Q: Which surface does this minibinder cover? The target is a phage integrase family protein from Actinomycetes.

Target sequence: MDPDPFNAKSLDRDHDQAHEVGLTSTNSQLRPSALVSKRAAEEIMAWSDERIHALIHAHPALFRLLPMLGAACGLRQGELFGLALEDVDFEERVLRVRRQLKKLGADHVFALPKNDRERVVTLPEWAAEAINRHVVTYPPLVCSLPWEKADGKLRTHNLLFRWTDDRYIRARSYNETVWKPALVQAGLIPAPEMDSRQRTRFTTARKEGLHQLRHYYASVMLTDGVSVKELAEYLGHADPGFTVRVYAHMMPGSHDRARKAIDERFLPHAAAESA

Starting binder, 94 residues: QKGMEEYDKFAKQFNEFEKIAKKAVKLKKKGLISKERLKELYKQAIIMYFIAKSLIWKVKKKLKEDPGNEVYKAEKKDIIKRKKMIKKLLKQLQ

Modelled complex:
């Protein structure tokens, strides 16, 4: 098994994506591996526009840009937490994904994105405006953390996102006190209950994880005709074959589209319109 | 005619920062301010500079949609002016 993040082992290390990989796949012929696991056999289902909208609006204002960028740009959770103001290029309208915030035992570090690959993703106008509103209201956090290892050289970045105590965001804190409450407020999961120790207990399925924003992004791109090769680059997949295996069921496969593509070039009215 | 809400917030933040930064530059010349305080102000100036860049992008977009808007033209001119002032302060705080 290749430890590359584009294989099943790397997908299992992504907690949120593991929740969604359990969907049934109907096209095992697109997988180079001879084996079809039960988890890989289930299809990933993207959330609807309405569900994404509700979840965004249920986030507190300080954190609302997080799900917006997850949905609009397809970043992984650690990449969102490690995103800096200097990574935003308003002129070229791109985000430069150069690092993630990563936990190593008790320590946190900045590190290269998964697969050790920096990438550039498009920054839609909606997201660029949201970043602009966010930074004028919520100043970026100057954050210094070791690079790659707990004893690595310190790297300093102006992070877009901060926790309420003016520190970097820790994934558990965000998931338990922002993400899951937002799911409840949006009506996507039941209200929590208190256990016998007076601790809050959320009822969540694996399909309600943060990685759903990234699946939503992939679904939108494929529906609008972005090629699998381009999508693989935006998602940071080294192998477009992995992207196909995960998202093949979302790709439009229409006999009508194939017929229309040829008819538009040769039917009399289509030829006149295409001029 | 209304301008951008984001410009109003930036301008207020800039005015407050500029007063503090100019005072710090004067204290630096007298040796009456710590290196740590200067470094903090320098980092704040860097953030203000990037915010100004984002607002220049936004006001240019607004003017493309409404080219005759005199409020946006004035805001654009002022943001560019303040960005230049921040660049000067960065050099002085270093």

A: It covers a mostly helical patch. One target helix runs from the acidic Glu125 and Glu129, past Asn132 and Arg133, to the hydrophobic Val135 and Val136. The target's Leu85, Glu86 and Phe90 lie alongside, and a loop carrying Pro139 and Pro140 leads to Val142 in a strand. Binder helix 2 spans this patch, while helix 1 meets it around Val136. Every structure and binding effect described here is computed, and none is measured.

Q: Call the best design so far the parent. If the swap E6R goes into the binder, is the complex more or less stable?

A: Less stable, by prediction. Glu6, on binder helix 1, rests against the target's Arg133 and Val136. With arginine there, the binder has no reliable placement. A positive charge brought close to Arg133 is a plausible cause.

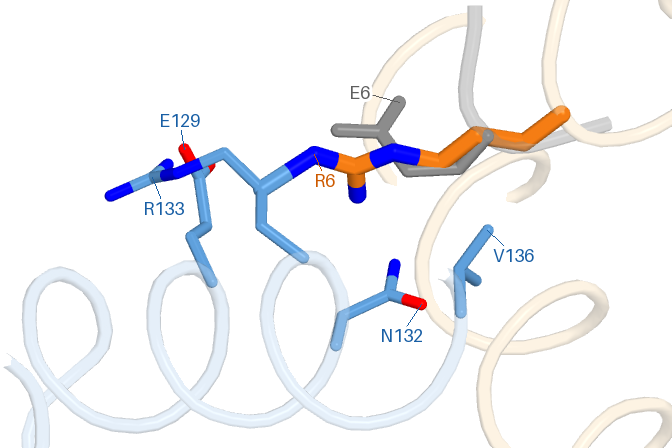
E6R near target Arg133 and Val136, with the old side chain gray, the new one orange and target residues blue. These views use one predicted model apiece and draw its polar contacts as dashes; only those that persist from model to model count as bonds in the text.

Q: Is the K61E variant a stronger binder than the parent?

A: No, it is predicted to be weaker. Lys61, on binder helix 2, forms salt bridges with the target's Glu125 and Glu129. The variant's binding position is uncertain, but glutamate would presumably turn that attraction into repulsion.

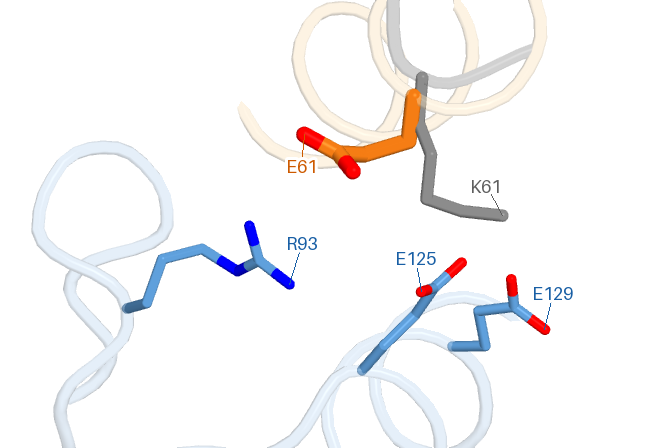
K61E beside target Arg93, Glu125 and Glu129.

Q: Should I expect S54Q to keep, gain or lose binding?

A: It is expected to lose binding. The binder's Ser54, on helix 2, touches target Phe90 and hydrogen-bonds to Asn132. No dependable complex emerges with glutamine, whose longer side chain may not fit where the helices come together.

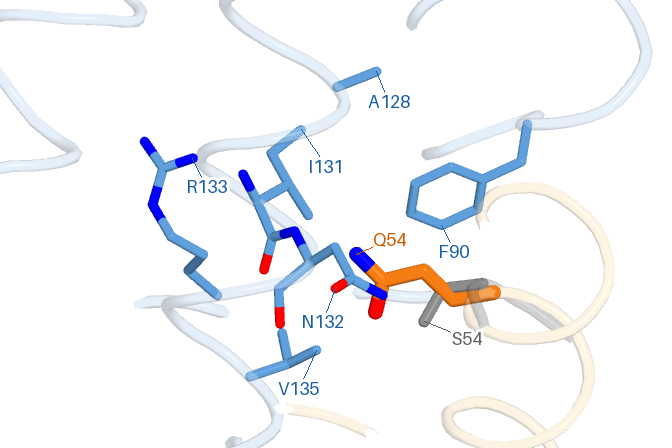
S54Q laid onto the parent's pose, near target Phe90, Asn132 and Val135.

Q: What does K43Y do to affinity?

A: It raises predicted affinity greatly, and this variant becomes the parent. Lys43, on binder helix 2, contacts target Val142. Tyrosine keeps that contact and reaches target Thr156, while binder Ile47 gains contact with target Asn158. The broad ring probably covers these strand residues better than a flexible lysine does.

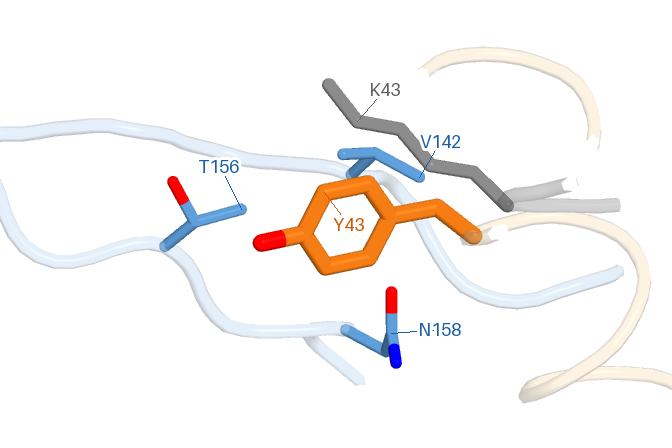
K43Y with target Val142, Thr156 and Asn158.

Q: Would W57L make the complex more or less stable?

A: Much less stable, as modelled. Trp57, on binder helix 2, lies across the target's Phe90, Glu125, Ala128 and Glu129. The leucine variant finds no convincing placement, perhaps because a small, branched side chain cannot span the surface from the Phe90 loop to the helix.

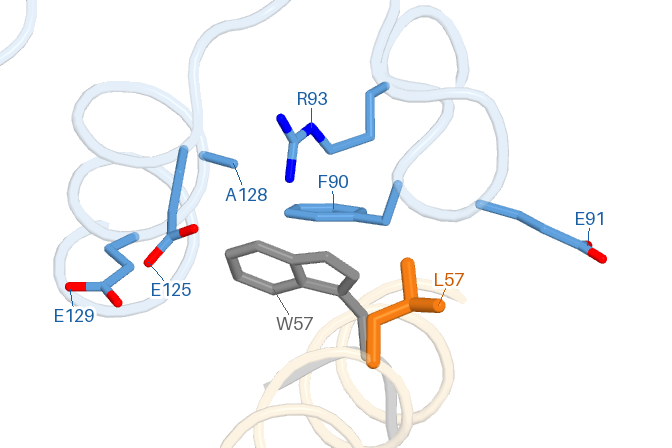
W57L superimposed on the parent's pose, with target Phe90, Glu125, Ala128 and Glu129.

Q: Does E6F bind more strongly than the parent?

A: No, the prediction is weaker binding. In this parent, binder Glu6 touches target Val136, and phenylalanine reaches Arg133 as well. Elsewhere, though, the binder loses hydrogen bonds from Lys9 to target Thr137 and from Gln13 to the Val136 backbone, and its Ile51 leaves target Val135. The ring may shift how the binder sits.

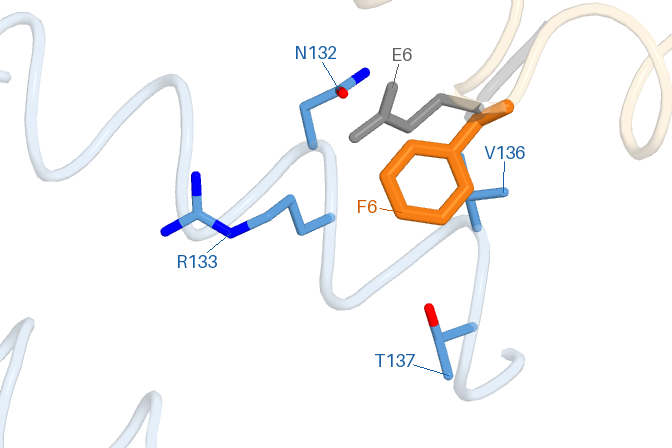
E6F near target Arg133, Val136 and Thr137.

Q: Is I51R likely to keep, gain or lose binding?

A: A large loss is predicted. Ile51, on binder helix 2, makes a hydrophobic contact with target Val135, and with arginine the binder cannot be placed with confidence. Burying a long, charged side chain against valine is probably costly.

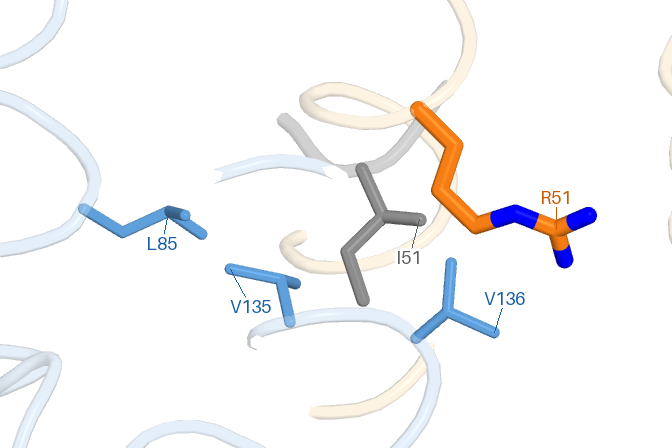
I51R with target Leu85, Val135 and Val136.

Q: How does W57F affect affinity?

A: It sharply lowers computed affinity. The binder's Trp57 bridges target Phe90 and the helix around Ala128, whereas the phenylalanine variant has no trustworthy bound arrangement. An aromatic ring alone seems insufficient, which suggests that tryptophan's larger surface matters.

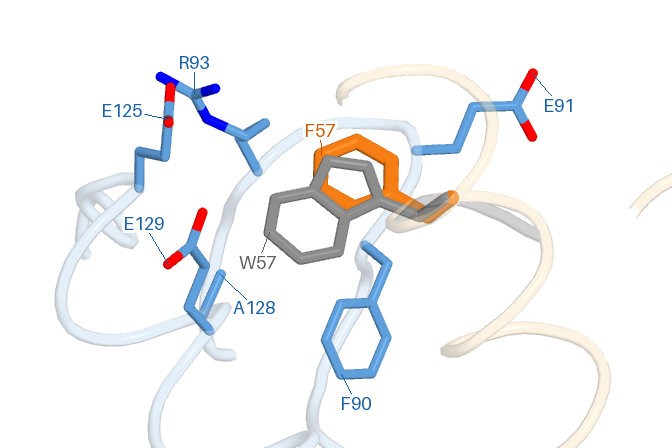
W57F laid onto the parent's pose, beside target Phe90, Glu125, Ala128 and Glu129.

Q: With S54G in the binder, is the complex more or less stable?

A: Far more stable in the prediction, so the swap is carried forward. Binder position 54 gives up serine's contact with target Phe90, and glycine hydrogen-bonds to Asn132 through its backbone. Glycine usually costs helix stability, but here it may let the helices approach more closely. Tight space would also account for the glutamine result.

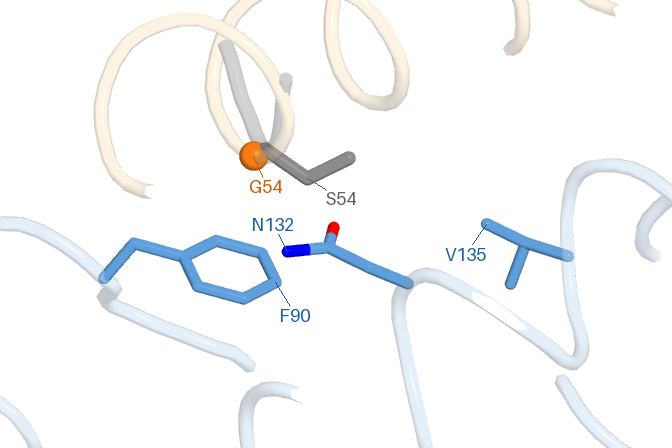
S54G near target Phe90, Asn132 and Val135.

Q: Is Q13L a stronger binder than this parent?

A: Yes, it is modelled as stronger and becomes the parent. Gln13, on binder helix 1, hydrogen-bonds to the backbone of target Val136. Leucine instead nestles against Val136 and Pro139, a nonpolar surface that plausibly suits it better. Binder Lys58 also gains a salt bridge to target Glu129.

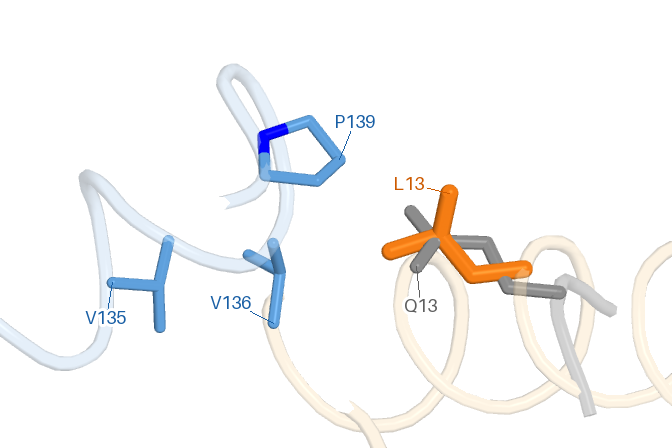
Q13L with target Val135, Val136 and Pro139.

Q: Would K58H keep, gain or lose binding?

A: It is expected to keep about the same binding, and the parent retains lysine. Both residues touch target Glu129 from binder helix 2. Histidine exchanges the salt bridge for a hydrogen bond to target Asn132, apparently an even trade.

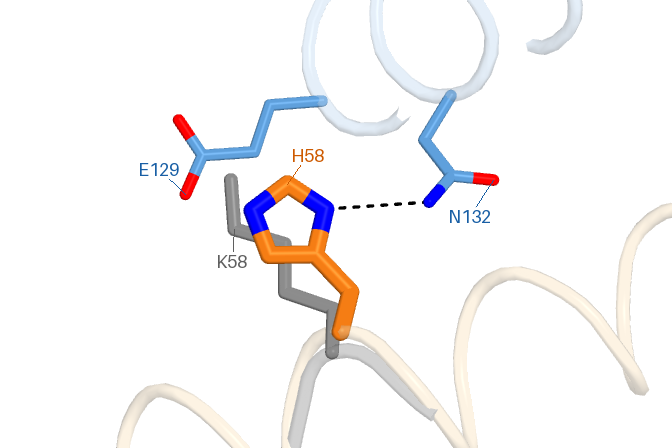
K58H beside target Glu129 and Asn132.

Q: What happens to affinity with K61N?

A: Predicted affinity falls. Binder Lys61 pairs with target Glu125 and Glu129, while asparagine makes no lasting contact. The binder also loses its Lys58 salt bridge, although its Trp57 gains a hydrogen bond to the backbone of target Phe90. Together with K61E, this suggests that the position needs reach and positive charge.

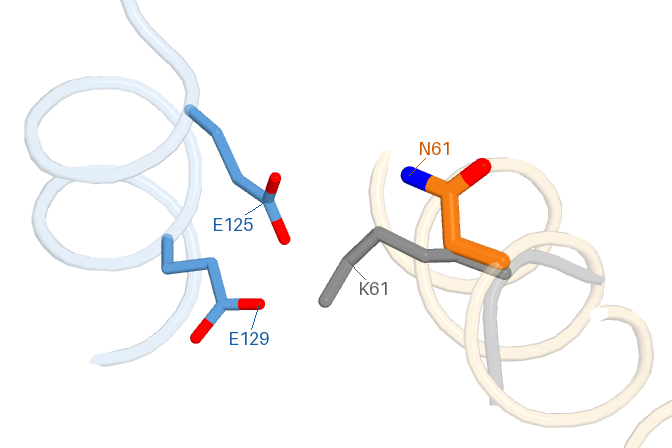
K61N with target Glu125 and Glu129.

Q: Does E6Y leave the complex more or less stable?

A: Much less stable, by computation. Like binder Glu6, tyrosine contacts target Arg133 and Val136. However, binder Lys9 loses its hydrogen bond to target Thr137, and binder Leu13 comes off target Val136 and Pro139. The binder's Phe50 picks up target Val88, Phe90 and Ile131, evidently without making up the loss. As with phenylalanine, a ring at position 6 seems to unseat helix 1.

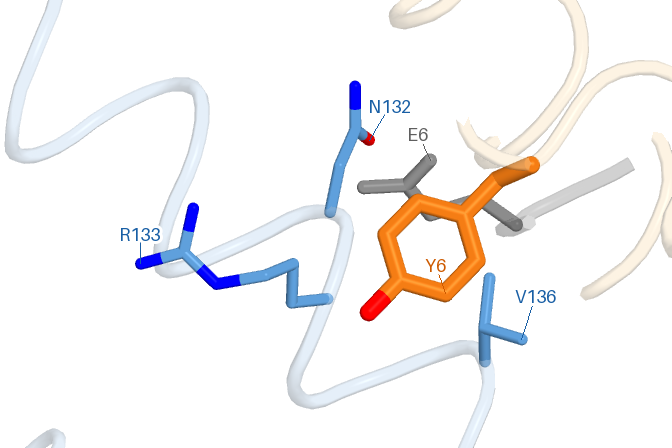
E6Y near target Asn132, Arg133 and Val136.

Q: Is the W57M variant stronger than the parent?

A: No, it is predicted to be far weaker. Binder Trp57 here contacts target Phe90, Arg93, Glu125, Ala128 and Glu129. With methionine, where the binder sits is unclear. A slender, flexible chain probably cannot replace that wide, flat ring system.

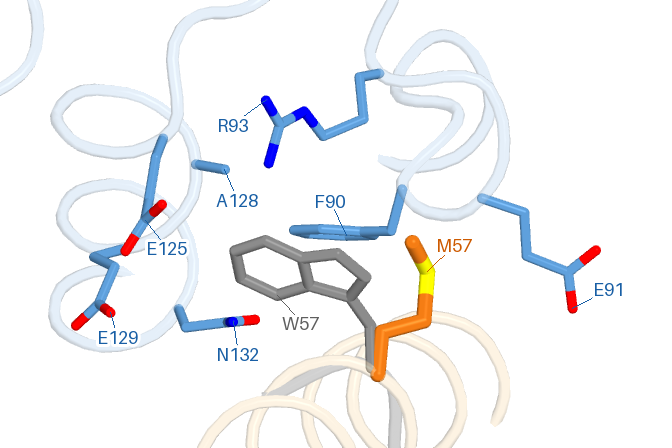
W57M superimposed on the parent's pose, with target Phe90, Arg93, Glu125, Ala128 and Glu129.

Q: Is F50N expected to keep, gain or lose binding?

A: It is expected to gain binding, and it becomes the parent. Phe50, on binder helix 2, touches target Leu85 and Glu86, while asparagine touches only Leu85. The backbone of binder Tyr43 gains a hydrogen bond to target Asn158, and binder Lys58 loses its salt bridge to target Glu129. A polar residue may sit more comfortably near the acidic Glu86, though the contacts do not settle the reason.

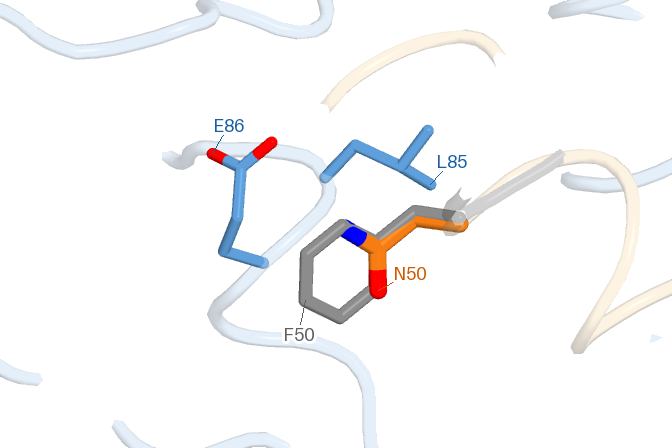
F50N beside target Leu85 and Glu86.

Q: What does N50H do to affinity?

A: Nothing meaningful: predicted affinity holds steady, so the binder keeps Asn50. Histidine touches target Leu85 and restores contact with Glu86, to no evident benefit. Since it is also polar, the result fits a preference for polarity here.

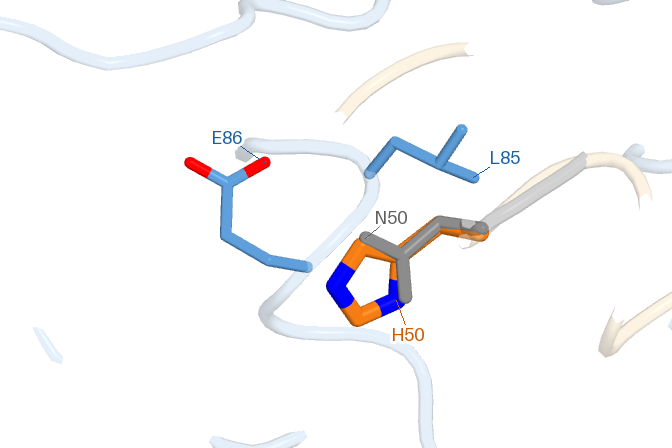
N50H with target Leu85 and Glu86.

Q: If I47L goes in, is the complex more or less stable?

A: Less stable, as modelled. On binder helix 2, both isoleucine and leucine contact target Pro140 and Asn158, so the local contacts do not explain the drop. Binder Lys58 ends up near the similarly positive target Arg133, which may reflect a small, unfavorable shift.

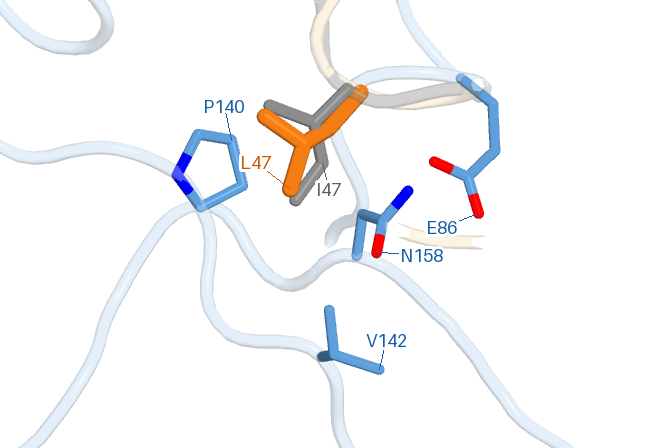
I47L near target Pro140, Val142 and Asn158.

Q: Which design ranks highest overall?

A: The one carrying K43Y, S54G, Q13L and F50N. It is predicted to bind far better than the starting design, with a confidently modelled interface.

Its sequence: QKGMEEYDKFAKLFNEFEKIAKKAVKLKKKGLISKERLKELYYQAIIMYNIAKGLIWKVKKKLKEDPGNEVYKAEKKDIIKRKKMIKKLLKQLQ

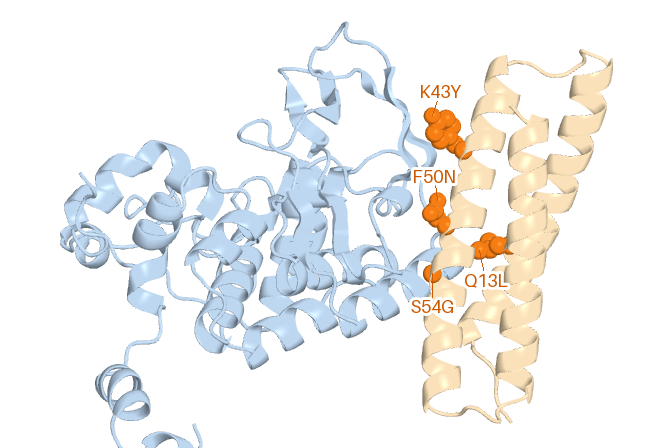
The whole final complex, with the target pale blue, the binder pale orange and the side chains that differ from the start as orange spheres.

Q: What does this target want from a binder?

A: On binder helix 2, the predictions favor tryptophan at 57 across target Phe90 and Ala128, and lysine at 61 against target Glu125 and Glu129. They favor glycine at 54 next to target Asn132, isoleucines at 51 and 47 on target Val135 and Pro140, and tyrosine at 43 over the target's strands. Binder position 50 does better with asparagine or histidine than with phenylalanine, while 58 accepts lysine or histidine. On helix 1, they favor leucine at 13 against target Val136 and Pro139, and glutamate at 6 near target Arg133.

In the binder, the predictions argue against smaller substitutes for Trp57, removing the positive charge at 61, a longer side chain at 54, arginine at 51, leucine at 47, and arginine or an aromatic ring at 6.